Changing a minibinder against a bacterial dehydratase

The target, 3-hydroxyacyl-[acyl-carrier-protein] dehydratase from Bacilli: MINIETIMKLLPHSYPFLLVDKVVSYKKGVIECRKNITINEPYFQGHFPKQPVVPGVLMIEMAAQSAGLLCILDYIGLEEIDKIVDYEAITNKVGYLASVKNFKFKKLVMPGDQLRIICELQSNLGKLLGIDAVILDEEGKEVASGKMLVSKNED

The starting binder, 63 residues long: GEYEVDADDLFLFRNSKDPEEDAQKRYDRVMASPDKDSPSNQVRLDYLRVALQMYEVARKQQQ

Modelled complex:
């Protein structure tokens, strides 16, 4: 389990665009993250008046941030987190999202929902990592899913 | 729905010194493109609109 203070050190994102609240579980190649959806989220002002619904593109972003955490943790190891002095040197090793494919949205997400974001490494293609993403509601029903290719930053 | 996007779109804010400015520049570039109406570019515009709105809300809270 990894809390928000550590996530803020591992990911370069910041308010208001850091979306992942907690790492619930991790093992090499597999991560589960949590995002709580509250009425005060900034994107609800425009999406949509009188009917707050999480934009699909932000669910892709939640999956991408979770995949970034997976890549970082696979690189450094869970045991080494508390020993890190220079987080920027480590987070610069995380690549970028090269593509998103077959992302499907099956259920609307609204304030009061809690999302479980599960990323699993499926392939290592040299500079590219293939990661499957599934987003579930609290009851384990699929909300969205898709495939991501993440590029490694080798420089 | 299903969509595909090219590299770099969704992670442009990573390691950025001014992520709102970078999002605005990307938005303007896509809007000026002759293929802005392609499915991939519509996803990018959707993403960038949401991101820019989030930054605007954050700025207004500081005023």
């Amino acid at each position: 389990m990894i809390n928000i203070e550590t996530i803020m050190k591992l990911l370069p994102h910041s308010y208001p665009f850091l979306l992942v609240d907690k790492v619930v579980s991790y093992k090499k190649g597999v991560i589960e993250c949590r995002k709580n959806i509250t009425i005060n989220e900034p994107y609800f002002q425009g999406h949509f008046p009188k009917q707050p619904v999480v934009p699909g593109v932000l669910m892709i972003e939640m999956a991408a941030q979770s995949a970034g955490l997976l890549c970082i943790l696979d690189y450094i190891g869970l045991e080494e987190i508390d020993k890190i002095v220079d987080y920027e040197a480590i987070t610069n090793k995380v690549g970028y999202l090269a593509s998103v494919k077959n992302f499907k949205f099956k259920k609307l997400v609204m304030p009061g929902d809690q999302l479980r974001i599960i990323c699993e490494l499926q392939s290592n293609l040299g500079k590219l990592l293939g990661i499957d993403a599934v987003i579930l509601d609290e009851e384990g029903k699929e909300v969205a899913s898709g495939k991501m290719l993440v590029s490694k930053n080798e420089d | 729905g299903e969509y595909e996007v090219d590299a770099d779109d969704l992670f442009l804010f990573r390691n950025s010194k001014d992520p709102e400015e970078d999002a605005q520049k990307r938005y303007d570039r896509v809007m000026a493109s002759p293929d802005k109406d392609s499915p991939s570019n519509q996803v990018r515009l959707d993403y960038l609109r949401v991101a820019l709105q989030m930054y605007e809300v954050a700025r207004k809270q500081q005023q």

The site has two parts. The binder's two strands lie along target strand residues from Y96 to F105, while its second helix covers a largely hydrophobic patch formed by target P16, F17, P42, Y43, P55, V57 and L58, beside the acidic E61.

All structures and binding effects here are computed, not measured, and may be mistaken. Each mutant is made from and compared with the parent, the best design so far.

The first mutant is F13T+R14K; relative to the parent, predicted binding is about unchanged. Binder F13 loses its contact with target F17, and lysine keeps neither the arginine's contacts with target P12, G95 and Y96 nor its hydrogen bond to the G95 backbone. Binder L12 and N15 now reach target F17 and E88, respectively, which may compensate. The parent stays.

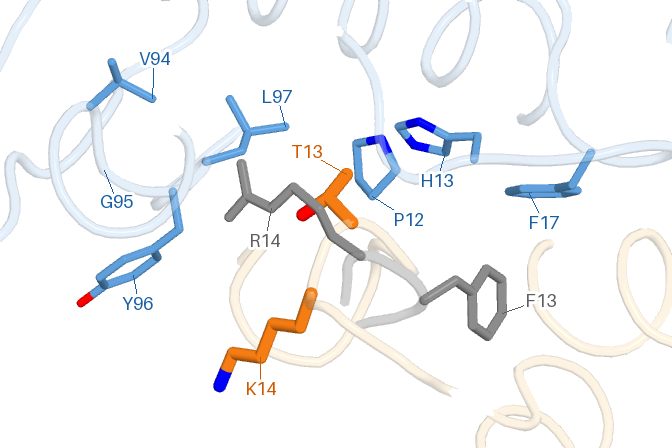
R14K and F13T near target P12, F17, G95 and Y96, with old side chains in gray, new ones in orange and target residues in blue. Each close-up shows one of several predicted models, with close polar atoms joined by dashes; the text counts only contacts that most of the models share.

After F11L+V57A+Q61E, modelled binding is reduced. The smaller leucine at binder position 11 still meets target Y96 and L97 but no longer reaches A64. On the binder's helix, A57 stays against target P42, but E61 loses the glutamine's hydrogen bond to target Y15, and binder Q53 loses its bond to the P42 backbone. Any of these losses could contribute.

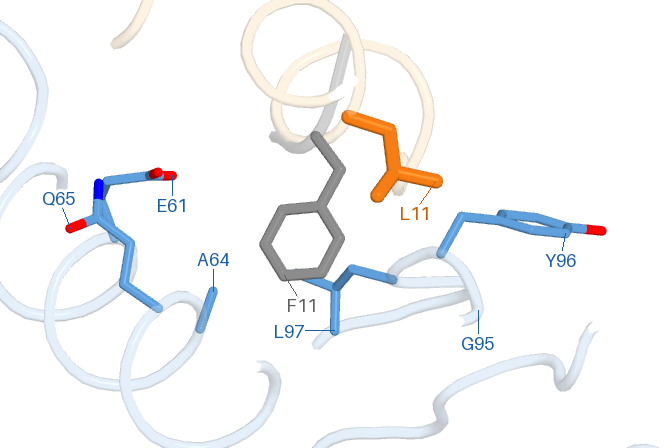
F11L beside target A64, Y96 and L97.

D8E+F11W is predicted to disfavor binding. Binder loop position 8 only grazes the target with either acid. Tryptophan keeps the phenylalanine's contacts with target A64, Y96 and L97 and adds G68, G95 and V150. Touching more of the target need not mean fitting it better: the larger ring may crowd the site, though the contacts alone do not explain the decline.

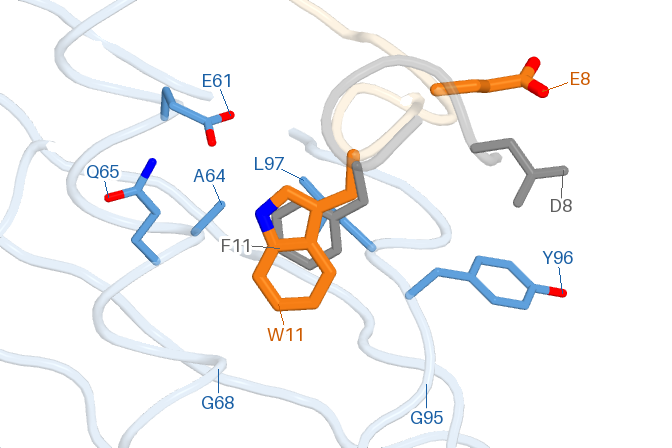
F11W and D8E, with target A64, G68, G95, Y96 and L97.

Within the binder, L10Q+V50T decreases the predicted affinity. Glutamine at strand position 10 keeps target L97 and adds Y96, while threonine at helix position 50 keeps target L58 but loses P55. Both changes put polar groups against hydrophobic side chains, where they may give up water without finding a hydrogen-bond partner in return.

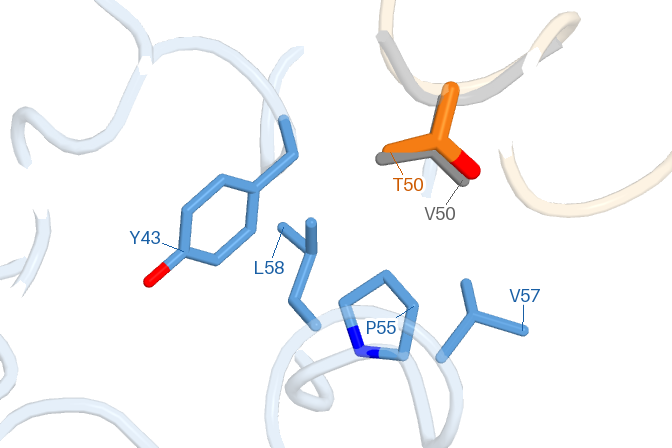
V50T among target Y43, P55, V57 and L58.

The D6S+R14Y+D46E mutant is expected to gain affinity. On the binder's first strand, D6 only brushed target A98, whereas serine hydrogen-bonds to the target N102 backbone. Tyrosine at loop position 14 gives up target G95 and Y96 and rests against P12 and H13. Binder E46 touches target V57 as the aspartate did, and binder F11 gains target I60 and V100. The strands may be better seated, but no single change can take the credit. This mutant becomes the parent.

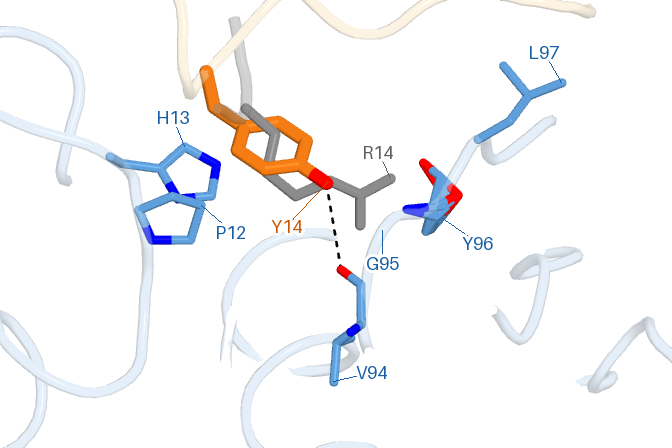
R14Y near target P12, H13, G95 and Y96.

S6K+A51E appears to impair modelled binding. Lysine loses the serine's hydrogen bond to target N102 and only skims V100. Glutamate at binder position 51 still meets target F17, but sets a charge against an aromatic ring where a methyl group sat, probably a poor match. Binder Y14 also loses target H13.

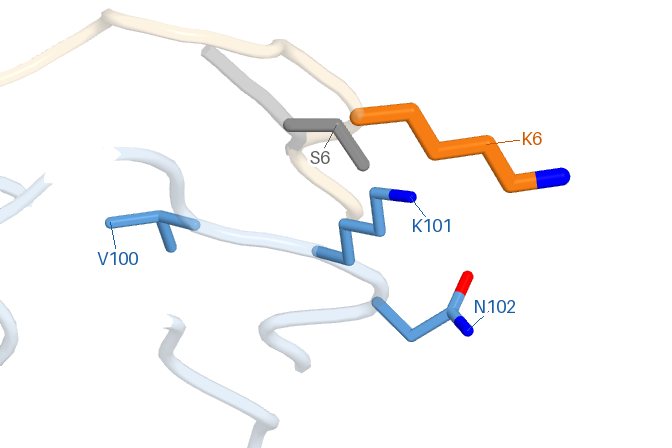
S6K beside target V100, K101 and N102.

Next is Y14R+M31K+V50I; relative to the parent, predicted binding holds steady. Arginine trades target P12 and H13 for Y96 and a salt bridge with E154, while binder F13 takes over the vacated contacts. Binder position 31, in the first helix, has no lasting contact either way. Isoleucine at position 50 keeps target P55 and L58 but loses V57. Gains and losses may cancel, and the changes are not kept.

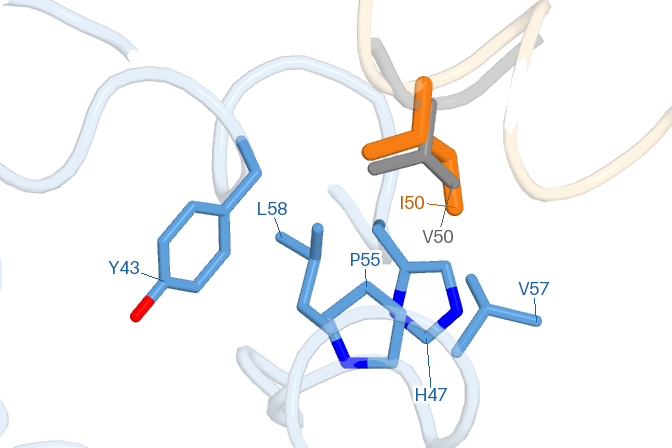
V50I among target Y43, P55, V57 and L58.

After Y3R+Y55F, computed binding is about the same. Binder position 3 keeps both its contact and its backbone hydrogen bond with target F105, and a bond between backbones can survive a very different side chain. Binder F55 lies against target P16 as the tyrosine did, suggesting that the hydroxyl adds little. The parent is retained.

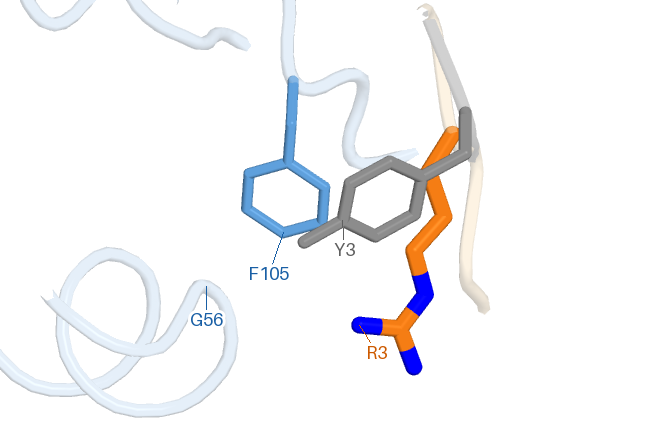
Y3R with target G56 and F105.

D9G+Y14R+E21A has a roughly neutral influence on predicted binding. Glycine in the binder's loop forms a backbone hydrogen bond with target A98, which the aspartate only grazed. Arginine keeps target P12, loses H13 and bonds to the N92 and V94 backbones, and binder N15 also bonds to N92. Binder F11 loses target I60 and V100, perhaps offsetting these gains, and position 21 remains without a stable contact. The parent stays.

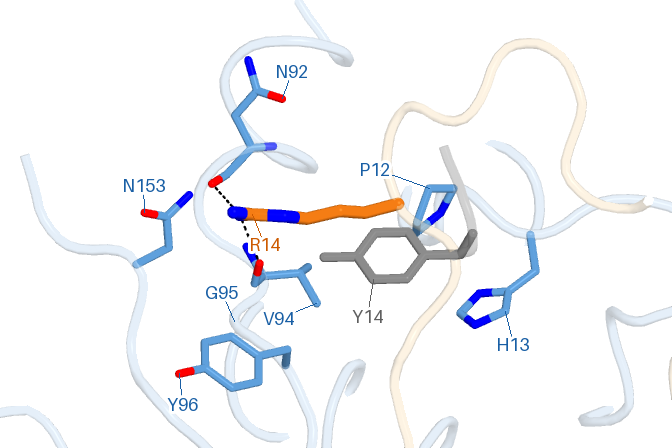
Y14R near target P12, H13, N92 and V94.

The E4T+Y14R+Y47H changes decrease the binder's predicted affinity. Threonine still touches target N102 and K104 but lacks the glutamate's hydrogen bond to N102. Arginine moves from target P12 and H13 to Y96. Histidine at binder position 47 keeps target F17, V57 and the hydrogen bond to E61, yet fits less closely against E61. Contact with target V100 passes from binder F11 to L10. The lost bond or the smaller, more polar ring could be responsible.

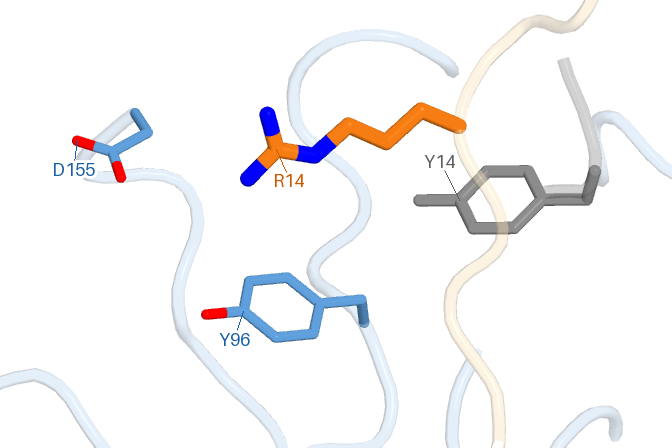
Y14R with target Y96 and D155, the old binder laid onto the new pose.

The E4H+L12A mutant is expected to lose affinity. Histidine gives up the glutamate's contacts with target N102 and K104, including the hydrogen bond to N102. Both replacements of binder E4 thus lose that bond and accompany a decline, although neither is tested alone. Binder position 12 has no lasting target contact before or after, but alanine may stabilize its strand less well.

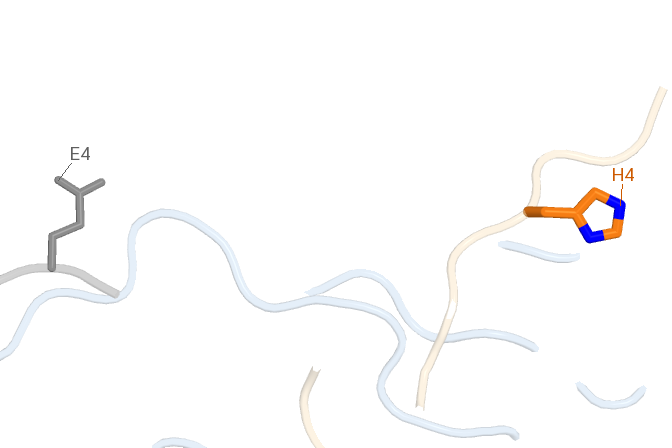
E4H, with the old binder laid onto the new pose and no target residue close enough to draw.

F11V+Y14R appears to improve modelled binding. Binder F11 touched target I60, E61, A64 and V100; valine keeps only A64 but forms a backbone hydrogen bond with A98. Binder L10 also pairs with the A98 backbone and reaches target I60, and binder D9 gains a backbone hydrogen bond to target S99. Arginine loses target H13 and merely brushes P12. Small, beta-branched valine suits strands and may let the backbones pair more closely, though its effect is not isolated. This mutant becomes the parent.

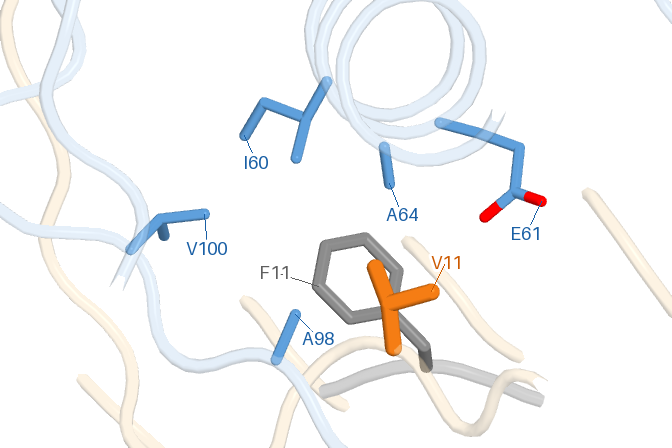
F11V among target I60, E61, A64, A98 and V100.

Next is L12M+Y47L+V50W; relative to the parent, predicted binding deteriorates sharply. Leucine at binder position 47 keeps the tyrosine's neighbors but cannot hydrogen-bond to target E61. Tryptophan at position 50 loses target V57 and extends to Y43 and H47, while methionine at position 12 shifts from target L97 to A64. Binder L10 loses target I60, and binder V11 loses both target A64 and its bond to A98. Extra bulk on the helix may be disturbing the strand's fit.

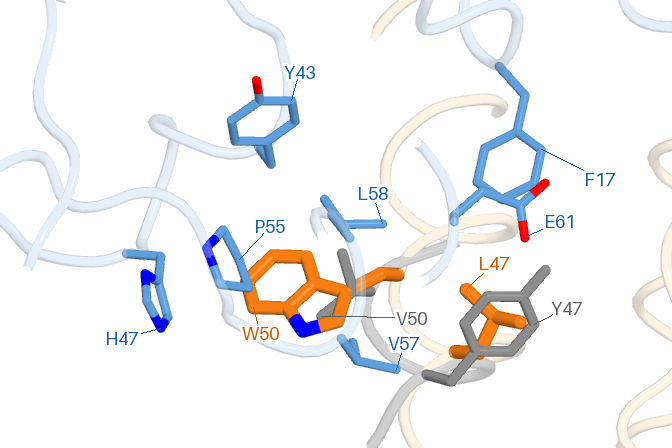
V50W and Y47L with target F17, Y43, H47, P55, L58 and E61.

After S6K+N15Y, computed binding is reduced. Tyrosine in the binder's loop keeps target P12 and adds E88. Lysine again loses the serine's bond to target N102, and this time binder E4 and V5 lose their bonds to it too, while binder D9 leaves target L97. Both mutants carrying S6K fare worse, suggesting that serine helps hold this strand in place.

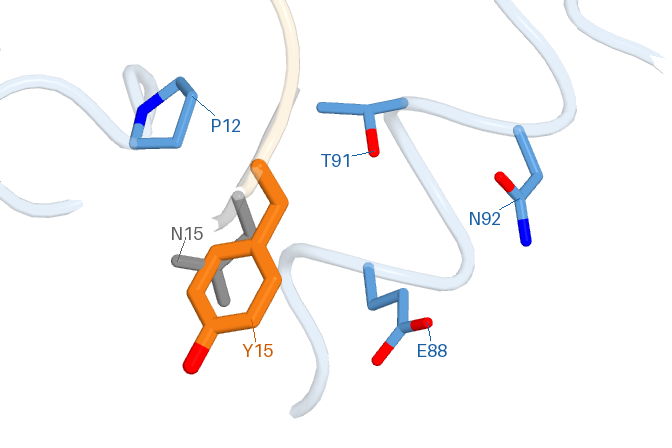
N15Y near target P12, E88, T91 and N92.

E2K+N15E+E46L is predicted to disfavor binding strongly. Binder E2 lay against target K106, whereas lysine only grazes F105 and K106, plausibly because like charges repel. Binder E15 still meets target P12, and binder L46 still meets target V57. These modest differences in contact do not explain so large a decline.

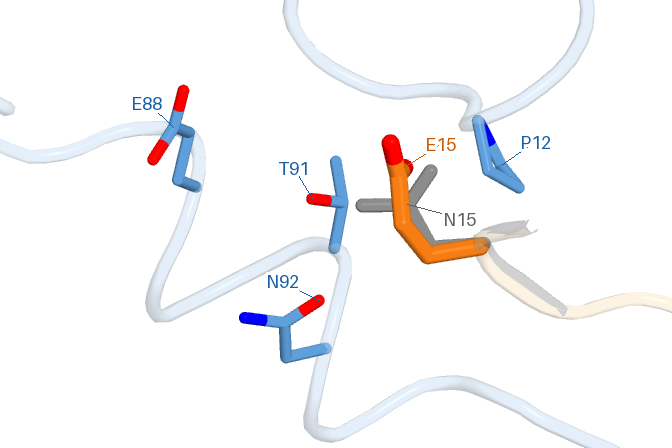
N15E near target P12, E88, T91 and N92.

Within the binder, V43W+V50I+Q53F greatly decreases the predicted affinity. Binder V43 hardly reached target V57, whereas tryptophan presses against V57, I60 and F105. Isoleucine again loses target V57, and phenylalanine trades the glutamine's bond to the target P42 backbone for contacts with Y43, Q45 and G46. Binder L10 gains target L97, but binder E4, V5 and S6 each lose an interaction with target N102. Since V50I was tolerated in an earlier combination, the new aromatic rings are the likelier cause, perhaps by displacing the first strand.

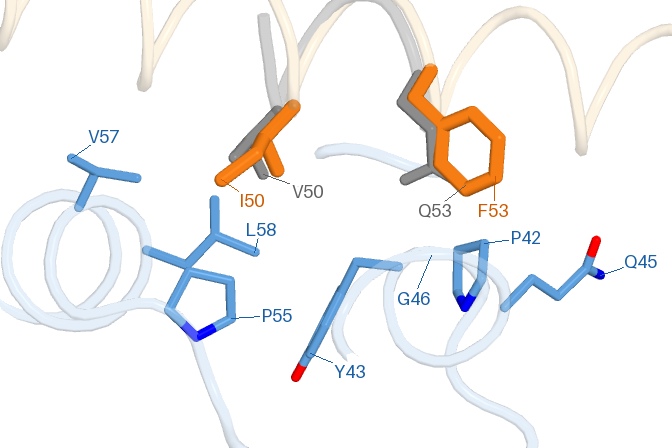
V50I and Q53F with target P42, Y43, Q45, G46, P55 and L58.

The best design overall is the parent produced by F11V+Y14R. Position 14 has returned to arginine, so it differs from the start by D6S+F11V+D46E. It is predicted to bind better than the start, and its interface is modelled with confidence.

Its sequence: GEYEVSADDLVLFRNSKDPEEDAQKRYDRVMASPDKDSPSNQVRLEYLRVALQMYEVARKQQQ

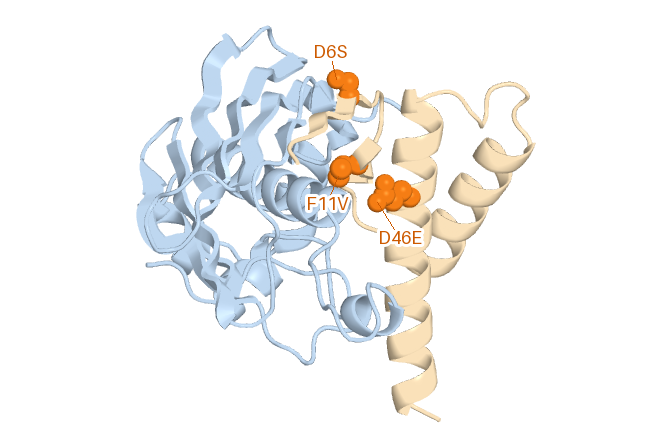
The final complex, with the target in pale blue, the binder in pale orange and the side chains changed by D6S+F11V+D46E as orange spheres.

The predictions favor a binder whose strands pair closely with the target's backbone from Y96 to F105, through binder positions 3, 5, 7, 10, 11 and 13. Around that pairing, they favor glutamate at 4 and serine at 6 to hydrogen-bond with target N102, and hydrophobic side chains from 10 to 13, with a compact valine at 11. Acidic binder residues at 2 and 8 complement target K106 and K101.

On the helix, they favor tyrosine at 47 to cover target F17 and V57 and bond to E61, and small nonpolar residues at 50 and 51. Glutamines at 53 and 61 supply hydrogen bonds to target P42 and Y15. Binder M54 spans the hydrophobic patch, though it is never varied.

The changes to avoid appear to be lysine at binder positions 2 or 6, polar or charged groups at 10, 50 or 51, tryptophan at 11, 43 or 50, and phenylalanine at 53. Each preference is inferred from changes made in combination, but together they suggest that this target rewards close backbone pairing more than added bulk.